# Exploring an antibody interface with an Escherichia regulatory protein

The target is an adhesin biosynthesis transcription regulatory family protein from Escherichia: MSMDLDSSANKLCFTKLKKNFISPGKLDEEQFWLLVEISSIHSEKVIKAMRDHLVHGIPRKNVCDEYNVNNGYLSTSLSRLNYIHRVASYLSKFYQG

The starting antibody Fv, numbered sequentially along each chain, is: VH: QVQLQESGAGLVKPSETLSLTCGVAGGTWGIVFWSWIRQPPGKGLEWIGEINILGITAYNPSLKSRVTISVDTSKSQFSLKLSSVTAADTAVYYCARESDTQGLFGYFAYWGQGTLVTVSS VL: DIQMTQSPSILSASVGDRVTITCRASQSIDYQLAWYQQKPGKAPTLVIYDASILQSGVPSRFSGTESGTEFTLTISSLQPDDFATYYCQQDFSATLTFGQGTKLEIK

Structure prediction before any mutation:
Amino acid sequence: MSMDLDSSANKLCFTKLKKNFISPGKLDEEQFWLLVEISSIHSEKVIKAMRDHLVHGIPRKNVCDEYNVNNGYLSTSLSRLNYIHRVASYLSKFYQG
Amino acid sequence: QVQLQESGAGLVKPSETLSLTCGVAGGTWGIVFWSWIRQPPGKGLEWIGEINILGITAYNPSLKSRVTISVDTSKSQFSLKLSSVTAADTAVYYCARESDTQGLFGYFAYWGQGTLVTVSS
Amino acid sequence: DIQMTQSPSILSASVGDRVTITCRASQSIDYQLAWYQQKPGKAPTLVIYDASILQSGVPSRFSGTESGTEFTLTISSLQPDDFATYYCQQDFSATLTFGQGTKLEIK
């Protein structure tokens, strides 16, 4: 379900922008690369792990093992993409049109 | 470091409105969410709702009809109002903030000390 | 709402014991689970986030694991400071929910 930011609606209304969780396997490939571009994440191993996880739905344990990536660093990197996603979702109303 | 402190009346009469304020020091307002969480004596934690600097809120569906959370950045405060209280609303009320870094979004790294509010005639 | 069910409700243990506390989600929440420690009269403190990542300043004897919808908090060698109530919390959905708590008390 998509929650809208609607500046014309009552700001006390009960509509909430979905928290910035990117569902594993549900992220569009093009969207992934745009988020990475903004993120300043440069580690090839981490980027490949994040892509497999977010775009292809491969579990975190498996991508960490496959690319020999520390789980804590992957978690931090995913969090940076989530933050950017939250900002981008708020910004989207300024680019409609 | 972010510091949070709850304030408000510790005793509220049934059917009236519980009103609390959380003072915020040592942080930036960003797009993080600030929450109210309560704990009835001897019981578990219940998330009440959240707000961010843009005024975006979400409320626990079980409380939604009675809850208003607001923010006043000029006073570095956010507030809780819970209307039509009963004895079941007696609890320690905490304000808390999610972390905006290090994978802590949606997790509460910063908590106030809590304030007991008793609903009694 | 996503229900978080903790077990056991009360756990009696001795210093030096290895203890585990379980939290089960009513649906998939991926890795979006935190563990909190709460001592009487105090606010909760974050111990574990994202199911398995140790919060800064938390002793390495704490660890978290996940398997499907079941999450565990393990303390490898219980210390006196660890007797407290522990709560799990999911942030997968818009409505944040906590488990009912597990009281870890001295045997």
């Amino acid at each position: 379900m998509s929650m809208d930011l609607d500046s014309s609606a009552n700001k006390l209304c009960f509509t909430k922008l979905k928290k910035n969780f990117i569902s594993p396997g549900k992220l569009d490939e093009e969207q992934f690369w745009l988020l990475v571009e903004i993120s300043s994440i440069h580690s090839e191993k981490v980027i490949k792990a994040m892509r497999d996880h977010l775009v292809h739905g491969i579990p975190r344990k498996n991508v960490c093992d496959e690319y020999n990536v520390n789980n804590g660093y992957l978690s931090t990197s995913l969090s940076r993409l989530n933050y950017i996603h939250r900002v981008a979702s708020y910004l989207s109303k300024f680019y409609q049109g | 470091q972010v510091q949070l402190q709850e304030s408000g009346a510790g005793l509220v009469k049934p059917s009236e409105t519980l009103s609390l304020t959380c003072g915020v020091a040592g942080g930036t307002w960003g797009i993080v969410f600030w929450s109210w969480i309560r704990q009835p004596p001897g019981k578990g934690l219940e998330w009440i709702g959240e707000i961010n600097i843009l005024g975006i809120t979400a409320y626990n569906p079980s409380l939604k009809s009675r809850v208003t959370i607001s923010v006043d950045t000029s006073k570095s405060q956010f507030s809780l109002k819970l209307s039509s209280v009963t004895a079941a609303d007696t609890a320690v009320y905490y304000c808390a903030r999610e972390s905006d870094t290090q994978g802590l979004f949606g997790y509460f790294a910063y908590w106030g000390q809590g304030t007991l509010v008793t609903v009694s005639s | 709402d996503i229900q978080m069910t903790q077990s056991p409700s009360i756990l009696s243990a001795s210093v030096g014991d290895r203890v585990t506390i379980t939290c089960r989600a009513s649906q998939s929440i991926d890795y979006q689970l935190a563990w909190y420690q709460q001592k009487p009269g105090k606010a909760p403190t974050l111990v574990i986030y994202d199911a398995s990542i140790l919060q800064s300043g938390v002793p390495s004897r704490f660890s978290g694991t996940e398997s499907g919808t079941e999450f565990t908090l393990t303390i490898s060698s219980l210390q006196p400071d660890d007797f407290a109530t522990y709560y799990c919390q999911q942030d997968f959905s818009a409505t944040l929910t906590f488990g009912q708590g597990t009281k870890l008390e001295i045997k």

All structures and binding outcomes here are computational estimates, and none has been measured.

## Heavy-chain loops and the light-chain edge

The first trial makes heavy-chain V32I/F105I. Val32 only grazes target Arg86, while Phe105 rests against target Asn82, Tyr83 and Arg86. The variant probably binds as strongly as the starting design, which remains the current lead. Ile105 keeps only Tyr83, but the antibody shifts and the heavy-chain Ile31 backbone hydrogen-bonds to that tyrosine, perhaps compensating.

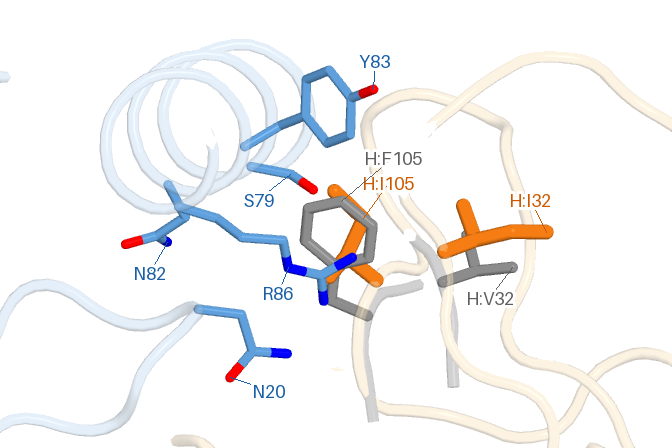
Heavy-chain V32I/F105I near target Tyr83 and Arg86, with old side chains gray, new ones orange and target residues blue. These views use one predicted model apiece and draw its polar contacts as dashes; only those that persist from model to model count as bonds in the text.

Next come heavy-chain I56L and light-chain D30R. Ile56 lies against target Leu5 and Tyr90, and Asp30 brushes target Phe21 and Pro24. Our model suggests that the pair severely hinders recognition. No reliable binding arrangement emerges, so contacts cannot explain the loss.

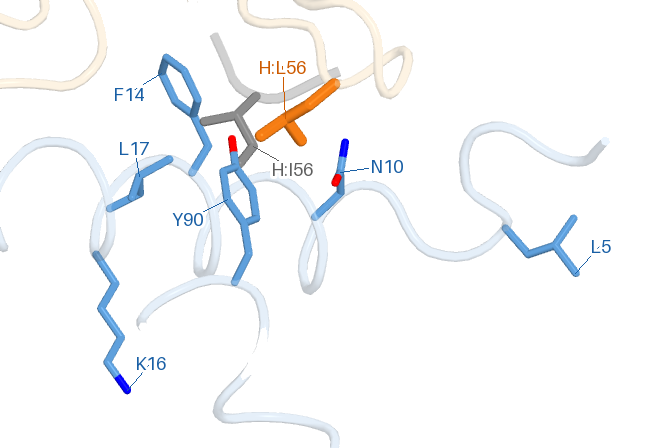
Heavy-chain I56L near target Leu5, Leu17 and Tyr90.

Light-chain A94D changes a CDR-L3 residue with no consistent target contact. It seems that this variant binds more strongly in the model, and it becomes the current lead. Asp94 just reaches target Lys18 and Lys19, suggesting favorable charge attraction. Target Asn20 also gains contacts with heavy-chain Phe105 and the light-chain Asp91 backbone.

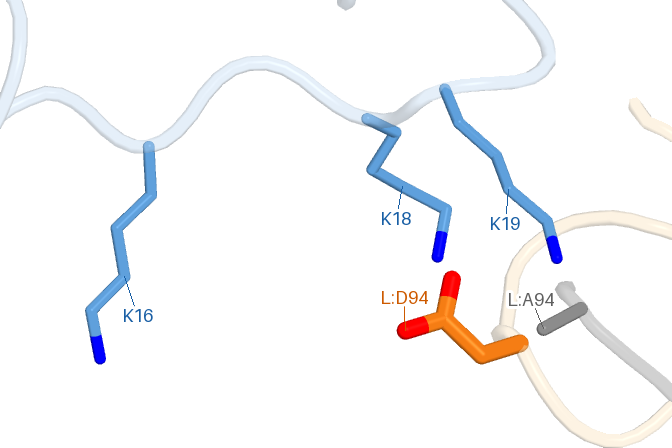
Light-chain A94D near target Lys16, Lys18 and Lys19.

## CDR-H1 and CDR-H3 along the target helix

Heavy-chain I31L alters a side chain nestled among target Tyr83, Arg86, Val87 and Tyr90. The variant is predicted to bind less strongly. Leucine keeps the backbone hydrogen bond to Arg86 but loses the packing. The two residues are isomers, so the position of the branch probably matters.

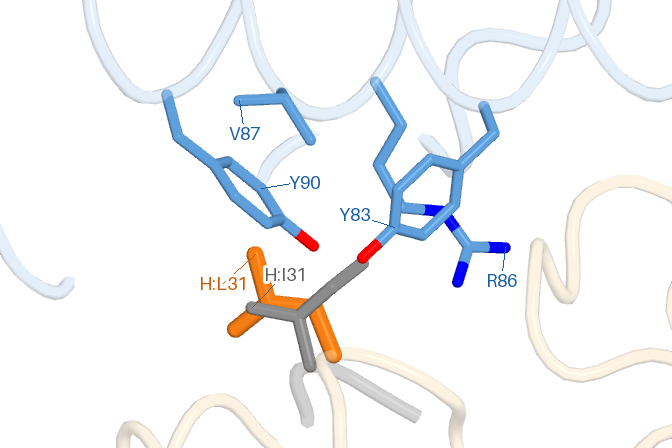
Heavy-chain I31L beside target Tyr83, Arg86, Val87 and Tyr90.

Heavy-chain G103D adds a side chain where glycine skims target Ser79, Asn82 and Tyr83. Our model suggests that it hinders recognition. The Asp103 backbone bonds to Ser79 and other contacts form, but light-chain Asp91 loses target Asn20. The loop may need glycine's flexibility or poorly accommodate a charge.

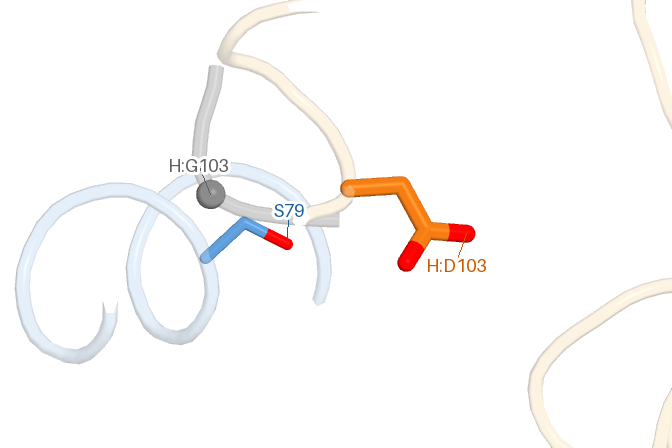
Heavy-chain G103D near target Ser79, with the old binder overlaid on the new pose.

Heavy-chain Q102P replaces a glutamine lightly touching target Ser79 and Arg80. Predicted binding is weaker than for the current lead. Proline grazes target Thr76 and Ser79, and heavy-chain Gly103 bonds to Ser79, while heavy-chain Phe105 leaves target Asn20. Proline restricts the backbone, which may be awkward in this pose.

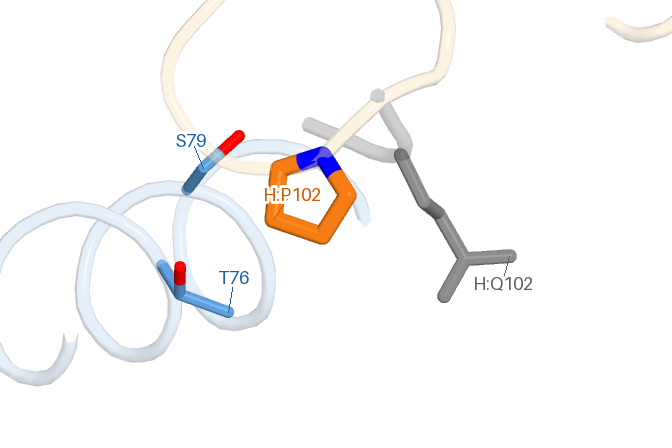
Heavy-chain Q102P near target Thr76 and Ser79, with the old binder overlaid on the new pose.

Heavy-chain V32Q/F105I revisits the valine beside target Arg86 and the ring contacting target Asn20, Asn82, Tyr83 and Arg86. The variant is expected to bind less strongly. Gln32 makes only glancing contacts, Ile105 misses Asn20, and light-chain Asp50 loses its salt bridge to target Arg60. Either substitution could be responsible.

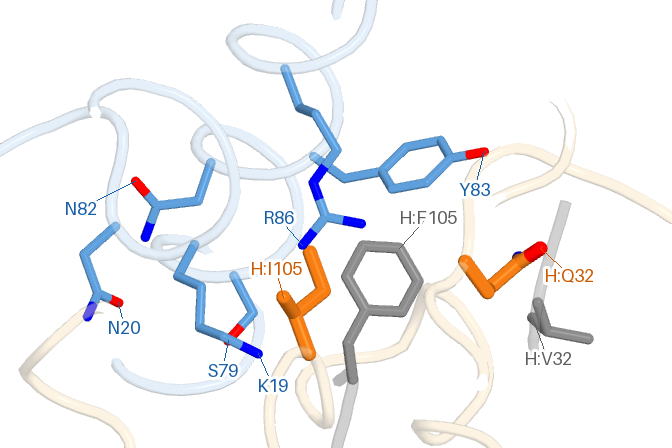
Heavy-chain V32Q/F105I near target Asn20, Asn82, Tyr83 and Arg86.

In heavy-chain G30R/V32I, the glycine has no regular partner and the valine barely reaches target Arg86. Our model suggests that recognition is essentially unaffected, so neither is kept. Arg30 meets target Tyr83, but the pose moves and heavy-chain Ile31 loses packing against target Arg86 and Val87. Gains and losses may cancel.

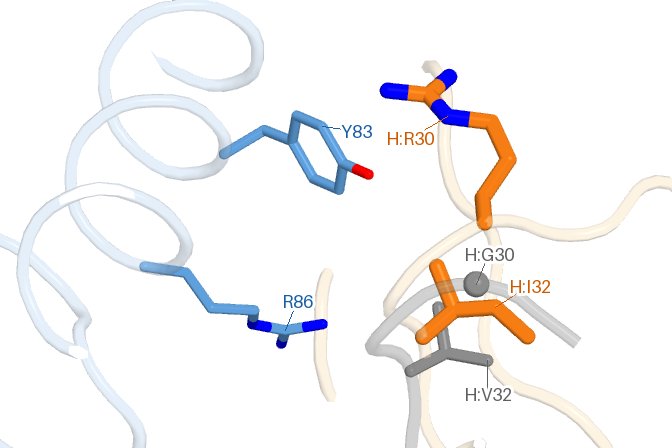
Heavy-chain G30R/V32I beside target Tyr83 and Arg86.

Heavy-chain F105Y adds a hydroxyl to the ring lying against target Asn20, Asn82, Tyr83 and Arg86. The modelled variant seems to bind less strongly than the current lead. Only the Tyr83 packing survives, possibly because the polar hydroxyl fits poorly and displaces the ring.

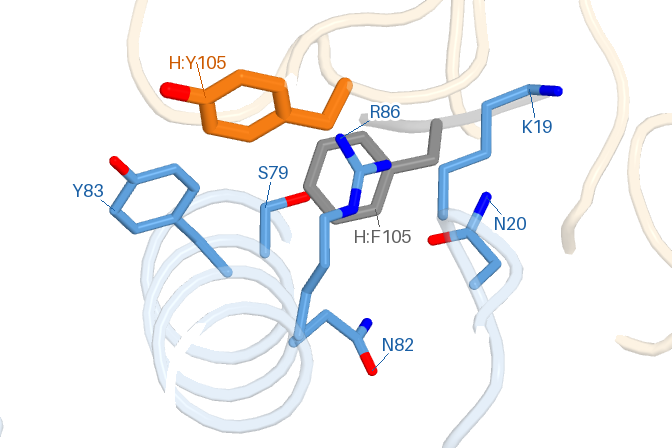
Heavy-chain F105Y among target Asn20, Asn82, Tyr83 and Arg86.

## Around target Phe21

Light-chain D91Y/F92Y changes Asp91, whose backbone bonds to target Asn20, and Phe92, which leans on target Phe21. The variant is predicted to bind less strongly. Tyr92 retains Phe21, but Tyr91 finds no stable partner, and heavy-chain Phe105 loses target Asn20 and Asn82. Bulk at light-chain position 91 is a plausible cause, though it is not tested alone.

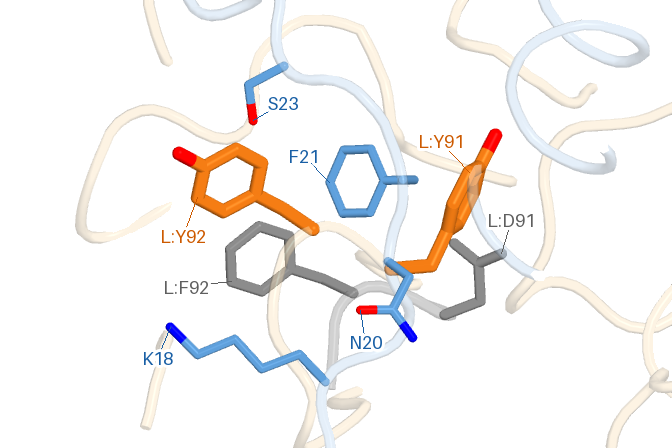
Light-chain D91Y/F92Y near target Asn20 and Phe21.

Heavy-chain I31L now accompanies light-chain Q32R. The isoleucine contacts target Tyr83, Arg86, Val87 and Tyr90, and the glutamine contacts target Phe21. Our model suggests that the pair hinders recognition. Arg32 keeps Phe21, while Leu31 packs against only the two tyrosines. Given its earlier result alone, I31L may account for the decline.

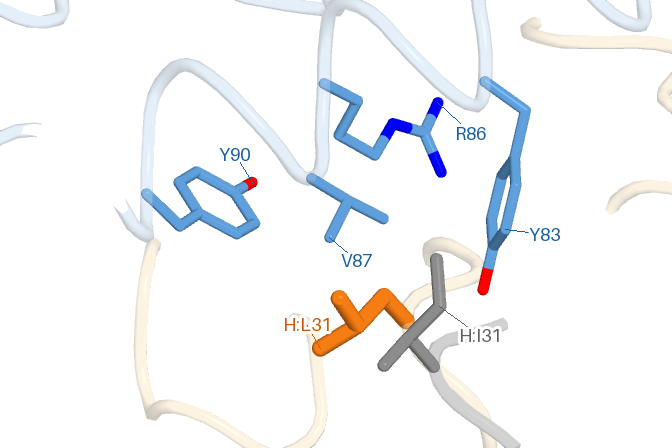
Heavy-chain I31L near target Tyr83, Arg86, Val87 and Tyr90.

Light-chain F92L replaces the aromatic ring next to target Phe21. Computed binding appears weaker than for the current lead. Leucine makes no lasting target contact, suggesting that hydrophobicity is insufficient without a ring's reach and flat surface.

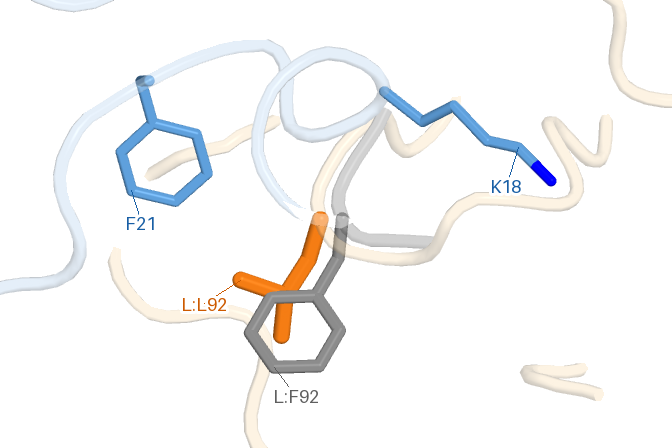
Light-chain F92L near target Lys18 and Phe21.

Heavy-chain Q102P is next paired with light-chain Q32R. The first glutamine brushes target Ser79 and Arg80, and the second rests on target Phe21. The variant is predicted to bind more strongly, and both substitutions enter the current lead.

Pro102 grazes Arg80, while Arg32 keeps Phe21 and hydrogen-bonds to Ser79. The antibody repositions, giving up contacts with target Asn20. Light-chain Asp30 now bonds to target His53 and takes over the salt bridge to target Arg60 from light-chain Asp50. Arginine's long stem and polar tip may support this pose. Both substitutions previously appeared in unfavorable variants, so context seems to matter.

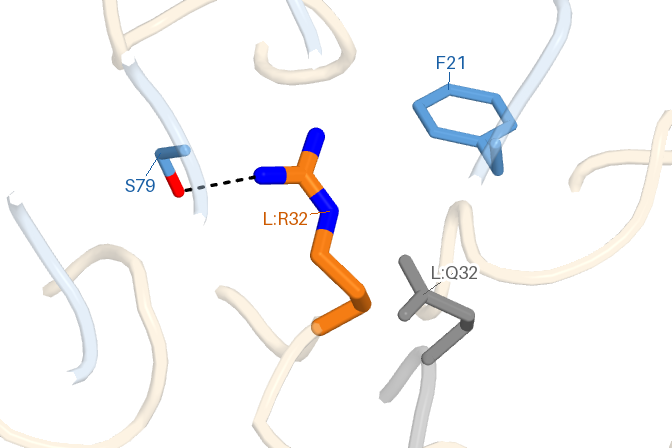
Light-chain Q32R beside target Phe21 and Ser79.

The following trial combines heavy-chain E50W with light-chain R32Y. Glu50 forms salt bridges to target Lys18 and Lys19, while Arg32 spans target Phe21 and Ser79. Our model suggests that recognition is greatly hindered. The pose changes, with Trp50 against Lys19 and Tyr32 merely skimming target Ile22. Light-chain Asp30 loses its bonds to target His53 and Arg60, so disruption of CDR-L1 may contribute.

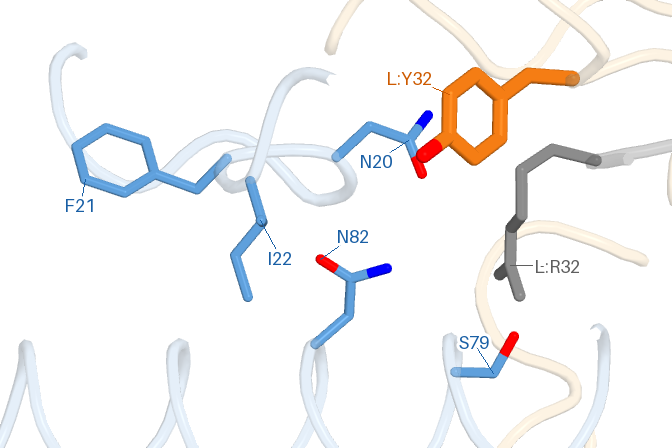
Light-chain R32Y near target Phe21, Ile22 and Ser79.

Light-chain R32N changes only the arginine spanning target Phe21 and Ser79. In the model, it seems to bind far less strongly than the current lead. Asparagine retains Phe21 but misses Ser79. Light-chain Tyr31 also loses contacts, and light-chain Asp30 loses its salt bridge, supporting the idea that arginine's reach helps position the whole loop.

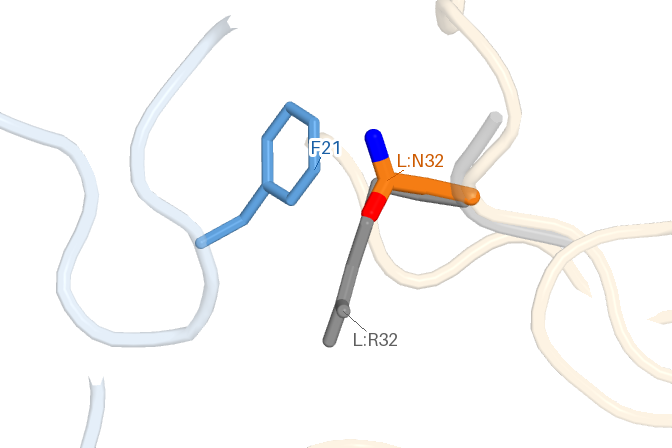
Light-chain R32N beside target Phe21, with the old binder overlaid on the new pose.

## The target's lysine loop and His53 patch

Heavy-chain E50Y and light-chain D30W replace two acids. Glu50 pairs with target Lys18 and Lys19, while Asp30 contacts target Pro24, His53 and Arg60. The variant is expected to bind more strongly and becomes the current lead.

Tyr50 lies along Lys19, which gains a salt bridge to heavy-chain Glu98, and Trp30 covers target Pro24, His53 and Gly57. Broad aromatic packing, with another acid pairing with the lysine, may outweigh the lost salt bridges. Neither substitution can be credited separately.

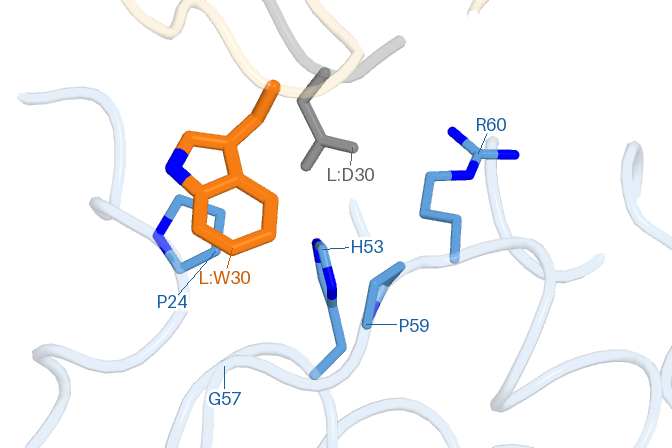
Light-chain D30W near target Pro24, His53, Gly57 and Arg60.

Light-chain L96Y enlarges a residue that just reaches target Lys19. Our model suggests no real effect on recognition, and leucine stays. Tyr96 presses against Lys19, and the light-chain Asp91 and Ser93 backbones bond to that lysine. Its salt bridge to heavy-chain Glu98 disappears, perhaps making this an even exchange.

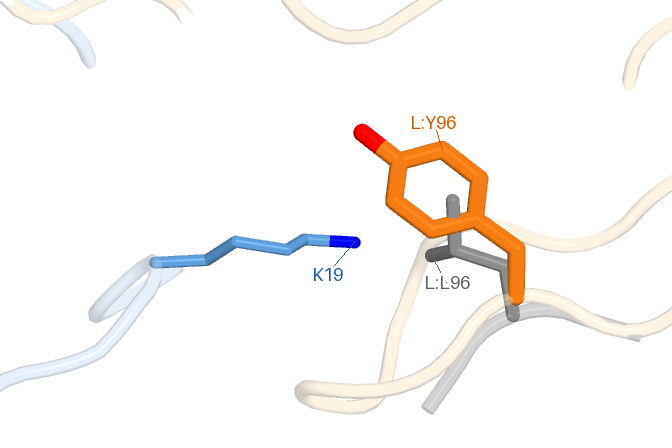
Light-chain L96Y beside target Lys19.

Light-chain D91Y/L96M changes two neighbors of target Lys19: Asp91 now forms a salt bridge with it, and Leu96 brushes it. Predicted binding is far weaker than for the current lead. Met96 packs against the lysine, but Tyr91 has no steady partner. Nonpolar contact probably cannot replace this charge pair, although the two effects are not separated.

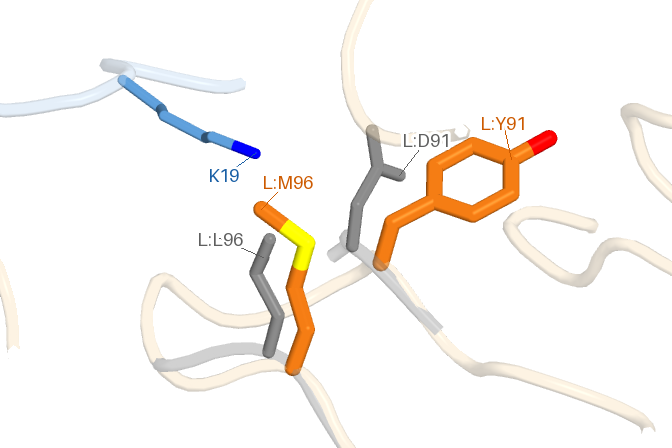
Light-chain D91Y/L96M beside target Lys19.

## The whole interface

The best design carries heavy-chain E50Y/Q102P and light-chain D30W/Q32R/A94D. It has a confidently modelled interface and is predicted to bind far more strongly than the starting antibody.

Its sequence is: VH: QVQLQESGAGLVKPSETLSLTCGVAGGTWGIVFWSWIRQPPGKGLEWIGYINILGITAYNPSLKSRVTISVDTSKSQFSLKLSSVTAADTAVYYCARESDTPGLFGYFAYWGQGTLVTVSS VL: DIQMTQSPSILSASVGDRVTITCRASQSIWYRLAWYQQKPGKAPTLVIYDASILQSGVPSRFSGTESGTEFTLTISSLQPDDFATYYCQQDFSDTLTFGQGTKLEIK

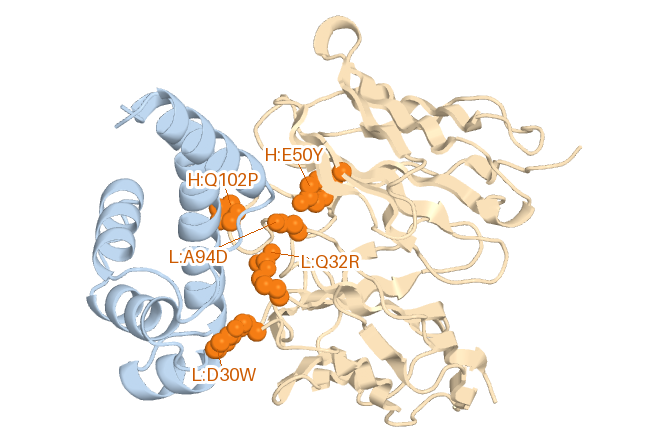
The final complex, with the target pale blue, the binder pale orange and substituted side chains as orange spheres.

Along the target helix from Asn82 to Tyr90, the predictions favor closely fitting hydrophobic residues: isoleucine at heavy-chain 31 and phenylalanine at heavy-chain 105, with glycine nearby at heavy-chain 103. Around target Phe21, they favor an aromatic ring at light-chain 92 and arginine at light-chain 32, the latter alongside heavy-chain Pro102.

Near target Lys18 and Lys19, the favored design places acids at light-chain 91 and 94 and heavy-chain 98. Not every salt bridge needs preserving, however. Heavy-chain Tyr50 against target Lys19 and light-chain Trp30 over target Pro24 and His53 are together preferred to the original acids.

The predictions discourage leucine at heavy-chain 31 or light-chain 92, aspartate at heavy-chain 103, tyrosine at heavy-chain 105, and shortening light-chain Arg32 to asparagine. Tyrosine at light-chain 32 or 91 also looks unfavorable, although that evidence comes only from paired substitutions.